How can a nanobody grip a helical surface where charged side chains lie beside small and nonpolar ones? Burying a charge costs it its water, so a binder must offer polar partners while still fitting closely. The target here is a bacterial HPt domain-containing protein. Every structure and binding outcome is computed, not measured.

Target sequence: MTEAYRQELKSYLFSRFNLSDEQMNRMLPELLATLGRYMTNLEEKLKEGDLEQLGRAGHTMKGALLNLGLSQCAEIAYQIEIKGKSGAVDADFTGMVDSMRRLIDNYLE

Starting nanobody, the initial lead: QVQLVESGGGLVQAEGSLRLSCLVSGDISSFTTFGWYRQAPGKQREFVARITSTDITRYADSVRGRFTISKDNSKKTLYLQMGSLQPEDTAVYYCRLGGGRSYWGQGTQVTVSS

Numbering is sequential along each chain, with no antibody scheme. Each mutant is made from the current lead and compared with it, and every mutation is in the binder.

Q: Would G99→Y strengthen the binder's grip?

A: No, the predicted grip is far weaker. This CDR3 glycine grazes target L32, A33 and L108, and with tyrosine no reliable complex emerges. There may be no room for a ring.

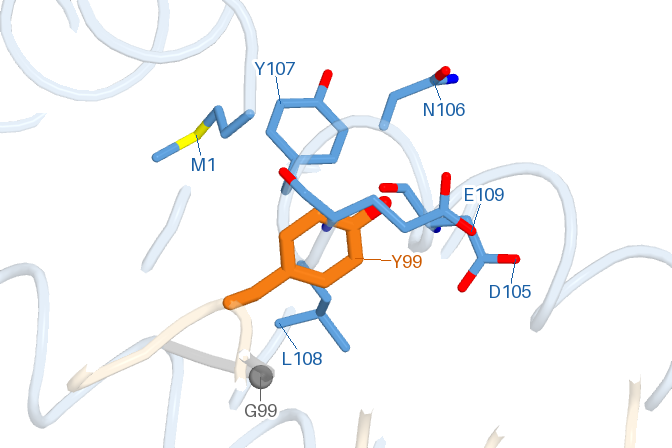
G99→Y, overlaid on the earlier pose, with the old residue gray, the new one orange and target residues, including L108 and E109, blue. Here and below, any dashes link polar atoms that lie close in one sampled model; the discussion ignores those that don't recur across predictions.

Q: How does the mutant with T32→Y and R58→I compare with the current lead?

A: It is predicted to bind much more weakly. In the lead, CDR1's T32 rests against target G36, and CDR2's R58 forms a salt bridge with target E109. The mutant cannot be placed reliably, which could reflect crowding, the lost charge or both.

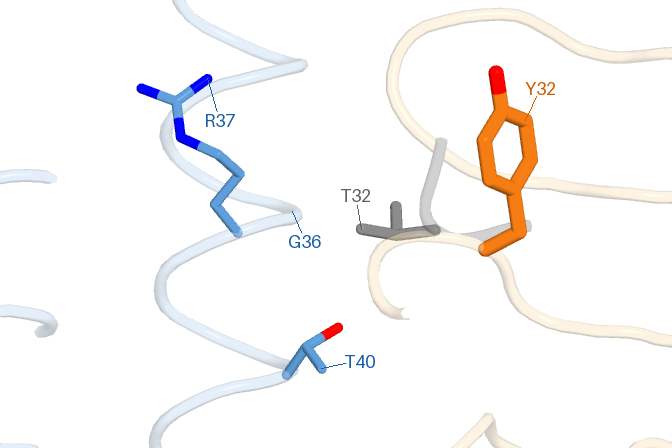
T32→Y with target G36, R37 and T40.

Q: Is R96→M an improvement or a regression?

A: A large predicted regression. R96 in CDR3 hydrogen-bonds to the backbone of target E109. Methionine's side chain cannot donate that bond, which may be why the mutant has no clear binding position.

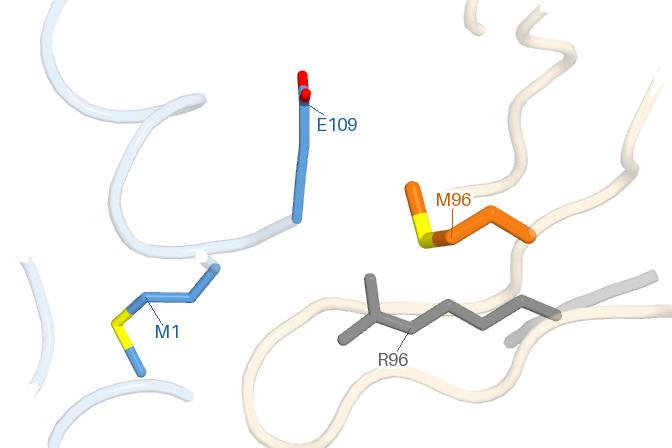
R96→M with target M1 and E109.

Q: Does S53→T make a better or a worse binder?

A: A better one, by prediction, and it becomes the current lead. Both serine and threonine at this CDR2 position only brush target T40. Threonine keeps the hydroxyl and adds a methyl group, but the contacts do not explain the gain.

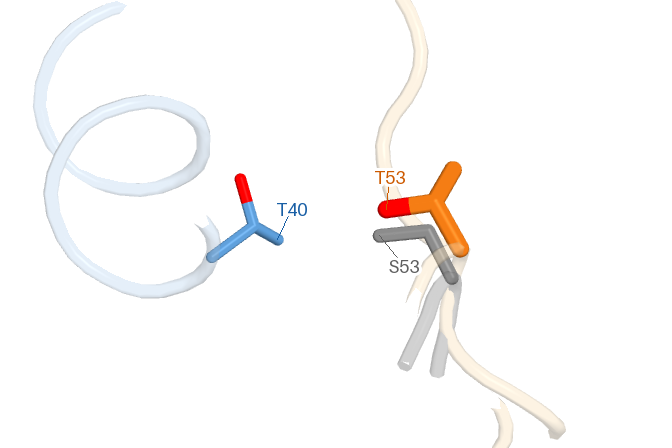
S53→T with target T40.

Q: What is the net effect of T54→V?

A: A large loss in computed binding. T54 in CDR2 lies against target T40 and E44 and hydrogen-bonds to target E43, whereas the mutant's placement is uncertain. Valine has nearly threonine's shape, so the missing hydroxyl is the likely cause.

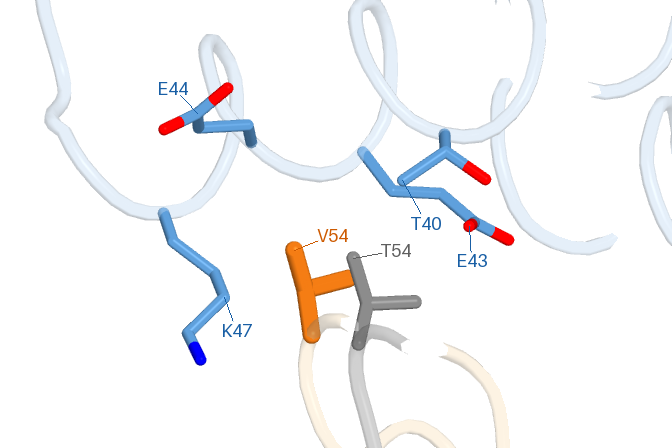
T54→V with target T40, E43, E44 and K47.

Q: Would G100→N tighten the hold on the target?

A: No, the modelled hold is far weaker. G100 in CDR3 skims target P29, L32, A33 and L108, and asparagine leaves no convincing complex. The loop may need glycine's small size or backbone freedom.

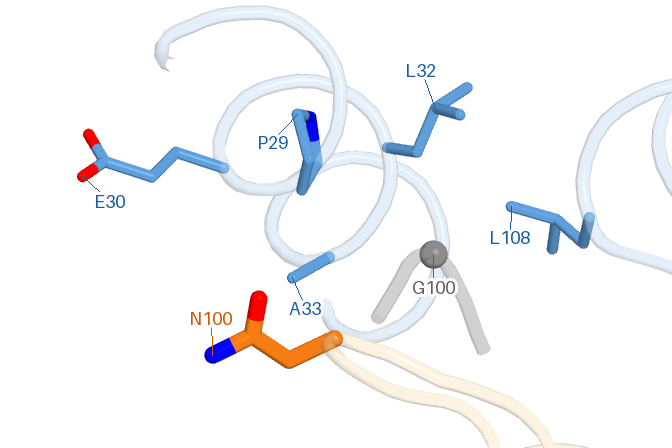
G100→N with target P29, L32, A33 and L108.

Q: How does the T54→D mutant bind relative to the current lead?

A: Far more weakly in the prediction, with no dependable pose. Aspartate replaces the hydroxyl that bonds to target E43 with a negative charge, which target E43 and E44 probably repel.

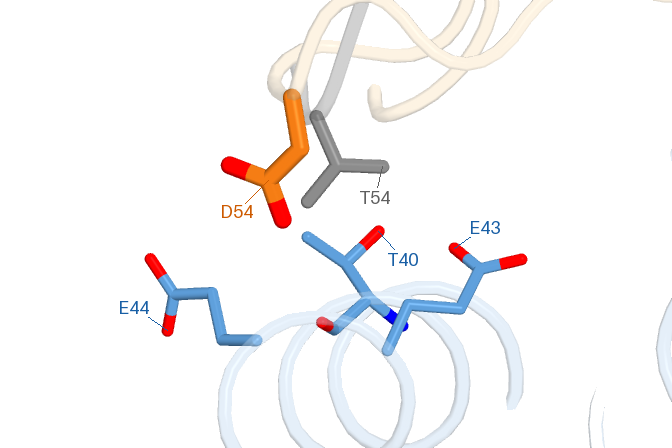
T54→D with target T40, E43 and E44.

Q: Is T32→A a step forward or back?

A: A long step back in predicted binding. Binder T32 sits against target G36, R37 and T40, while the mutant finds no clear seat. Alanine may be too small to preserve that fit, and the earlier tyrosine perhaps too large, though it was not tried alone.

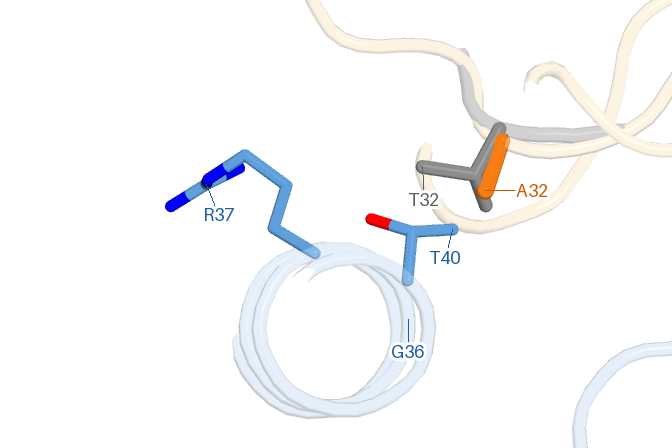
T32→A, overlaid on the earlier pose, with target G36, R37 and T40.

Q: Does R58→S leave the binder better or worse?

A: Much worse, as modelled. Binder R58 presses against target E109 and pairs with its charge, and with serine the complex is uncertain. Both neutral replacements tried here appear in poor mutants, suggesting that the salt bridge matters.

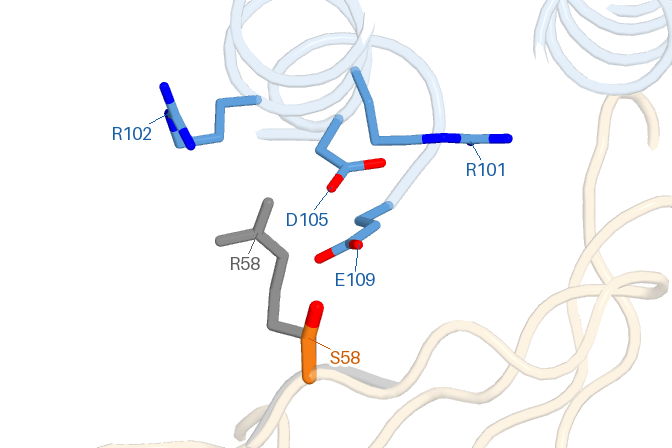
R58→S, overlaid on the earlier pose, with target R101, R102, D105 and E109.

Q: What does R101→Y do to binding overall?

A: It brings a predicted gain and joins S53→T in the current lead. The binder's R101, in CDR3, contacts target P29 and A33 and forms a salt bridge with target E30, but lies near the positive target R37. Tyrosine rests on P29, E30 and A33 and hydrogen-bonds to E30, while binder T54 gains close contact with target E43. The ring probably preserves the fit while relieving repulsion.

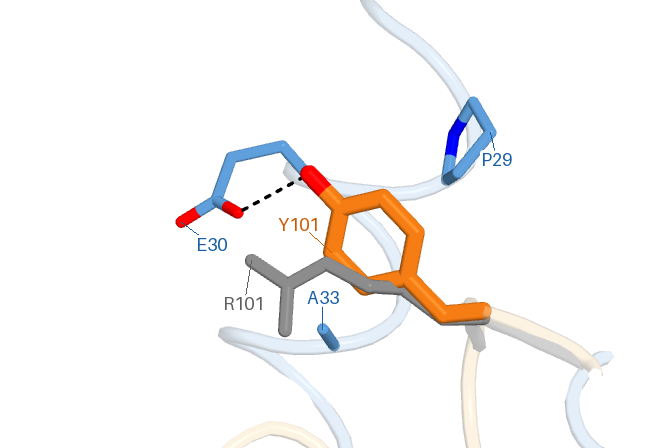
Binder R101→Y with target P29, E30 and A33.

Q: Would T54→I strengthen the grip?

A: No, it greatly weakens the computed grip. Isoleucine still contacts target T40 and E43 and adds E44, but the hydrogen bond to E43 disappears, as does the salt bridge from binder R58 to target E109. With valine and aspartate, this suggests that the position needs a hydrogen-bond donor.

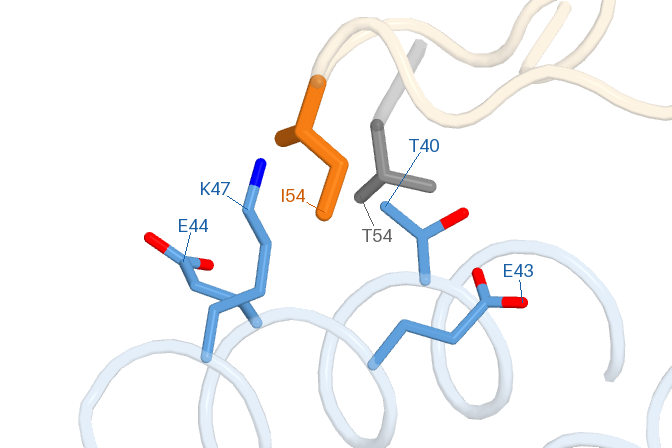
T54→I with target T40, E43, E44 and K47.

Q: How does the mutant with G99→Y and G100→D compare with the current lead?

A: It is expected to bind far more weakly. Both glycines lightly touch target L32, A33 and L108, and replacing them yields no trustworthy pose. The two effects cannot be separated here, although G99→Y alone is already damaging in the starting design.

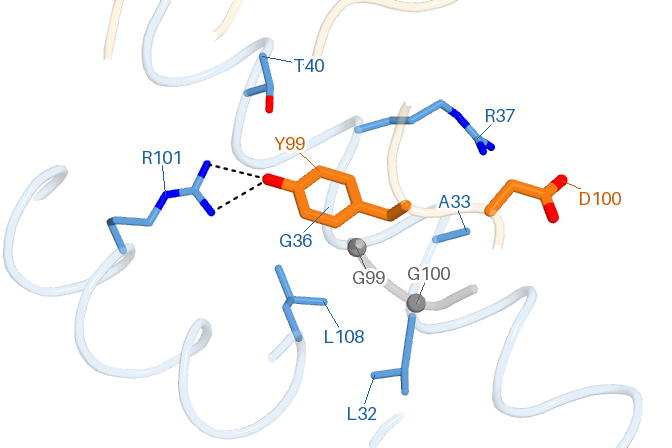
G99→Y and G100→D with target residues including L32, A33 and L108.

Q: Are S30→N and T33→L together an improvement or a regression?

A: A predicted improvement, and both CDR1 mutations enter the current lead. Binder S30 grazes target A33, and asparagine extends that light contact to target E30 and R37. Binder T33 scarcely reaches target R101 and L108, whereas leucine settles against target L108 and E109. The added nonpolar contact is a plausible cause, but neither mutation is tested alone.

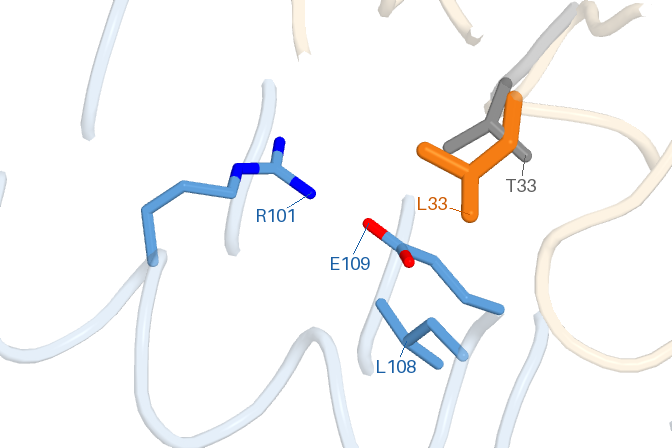
T33→L with target R101, L108 and E109.

Q: Do N30→S and Y101→V make a better or a worse binder?

A: A far worse one in the prediction, with no settled pose. Serine restores the starting residue at a lightly contacting position. Valine removes the ring that covers target P29, E30 and A33, along with the hydroxyl that bonds to E30. Either mutation could contribute.

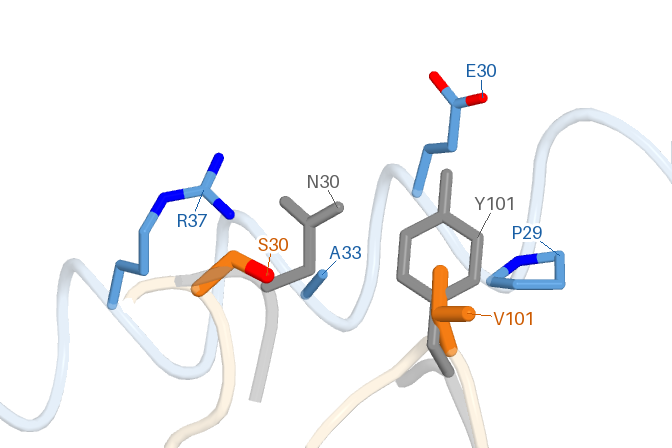
Y101→V and N30→S with target P29, E30, A33 and R37.

Q: What is the net effect of F31→V?

A: Essentially none on predicted binding, so the current lead keeps F31. Neither residue at this CDR1 position touches the target consistently. Binder R50 gains close contact with target E109, and binder R96 a hydrogen bond to its backbone, without evident benefit.

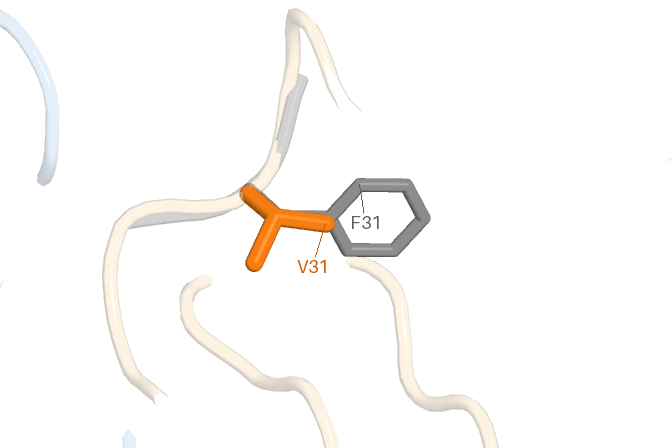
F31→V, with no target residue near enough to draw.

Q: Would Y101→S strengthen binding?

A: No, predicted binding falls sharply, and the mutant has no reliable placement. Serine keeps a hydroxyl but is probably too short to cover target P29 and A33 while reaching target E30. Valine lacks that reach as well.

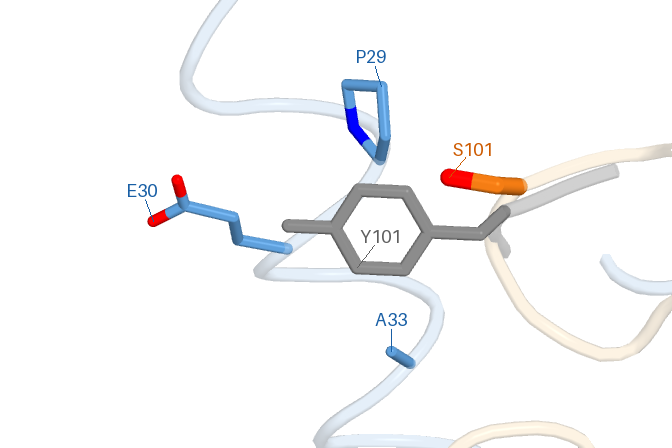
Y101→S with target P29, E30 and A33.

Q: How does the mutant with R50→E and I56→H compare with the current lead?

A: It is modelled as binding much more weakly. In CDR2, R50 forms salt bridges with target D105 and E109 despite the nearby target R101, and I56 leans on target E43. The mutant gives no credible complex. Glutamate would plausibly repel D105 and E109, but histidine's share is unknown.

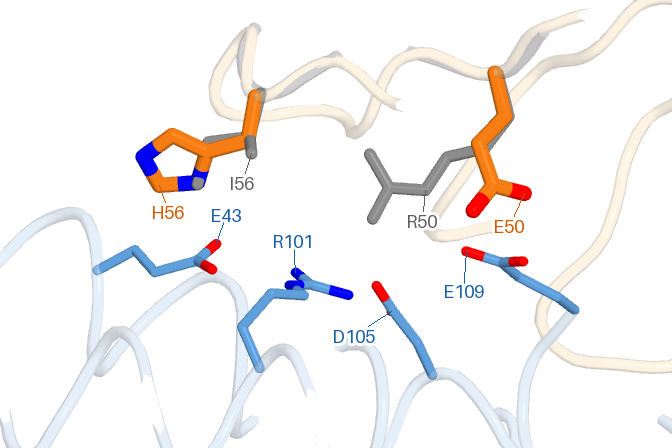
R50→E and I56→H, overlaid on the earlier pose, with target E43, R101, D105 and E109.

The best design carries S30→N, T33→L, S53→T and R101→Y. It is predicted to bind far better than the start, with a confidently modelled interface.

Final sequence: QVQLVESGGGLVQAEGSLRLSCLVSGDISNFTLFGWYRQAPGKQREFVARITTTDITRYADSVRGRFTISKDNSKKTLYLQMGSLQPEDTAVYYCRLGGGYSYWGQGTQVTVSS

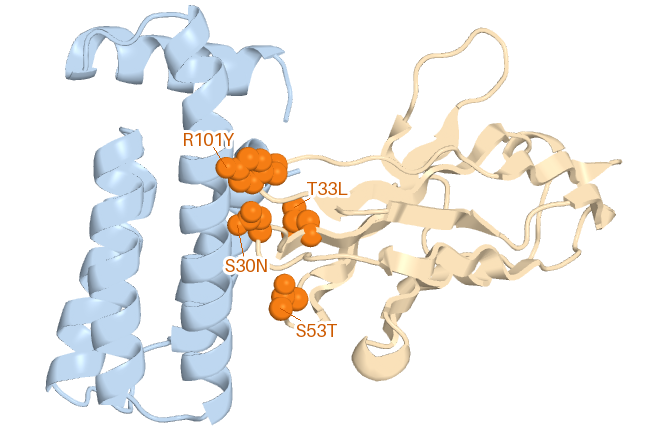
The final complex, with the target pale blue, the binder pale orange and the changed side chains as orange spheres.

For this target, the predictions favor arginines at binder positions 50 and 58, facing the acidic patch of target D105 and E109. They favor threonine at binder 54, hydrogen-bonded to target E43 with binder I56 alongside, and at binder 32, against target G36 and R37. Tyrosine suits binder 101, where it covers target P29 and A33 and bonds to target E30. Binder L33, against target L108 and E109, is favored jointly with binder N30, and binder T53 helps for unclear reasons.

They also favor keeping R96, G99 and G100 in CDR3, where G99 makes backbone hydrogen bonds with target A33 and L108 in the final model. They argue against enlarging those glycines, removing the arginines around target E109, shrinking binder T32 or Y101, or putting a nonpolar or acidic side chain at binder 54.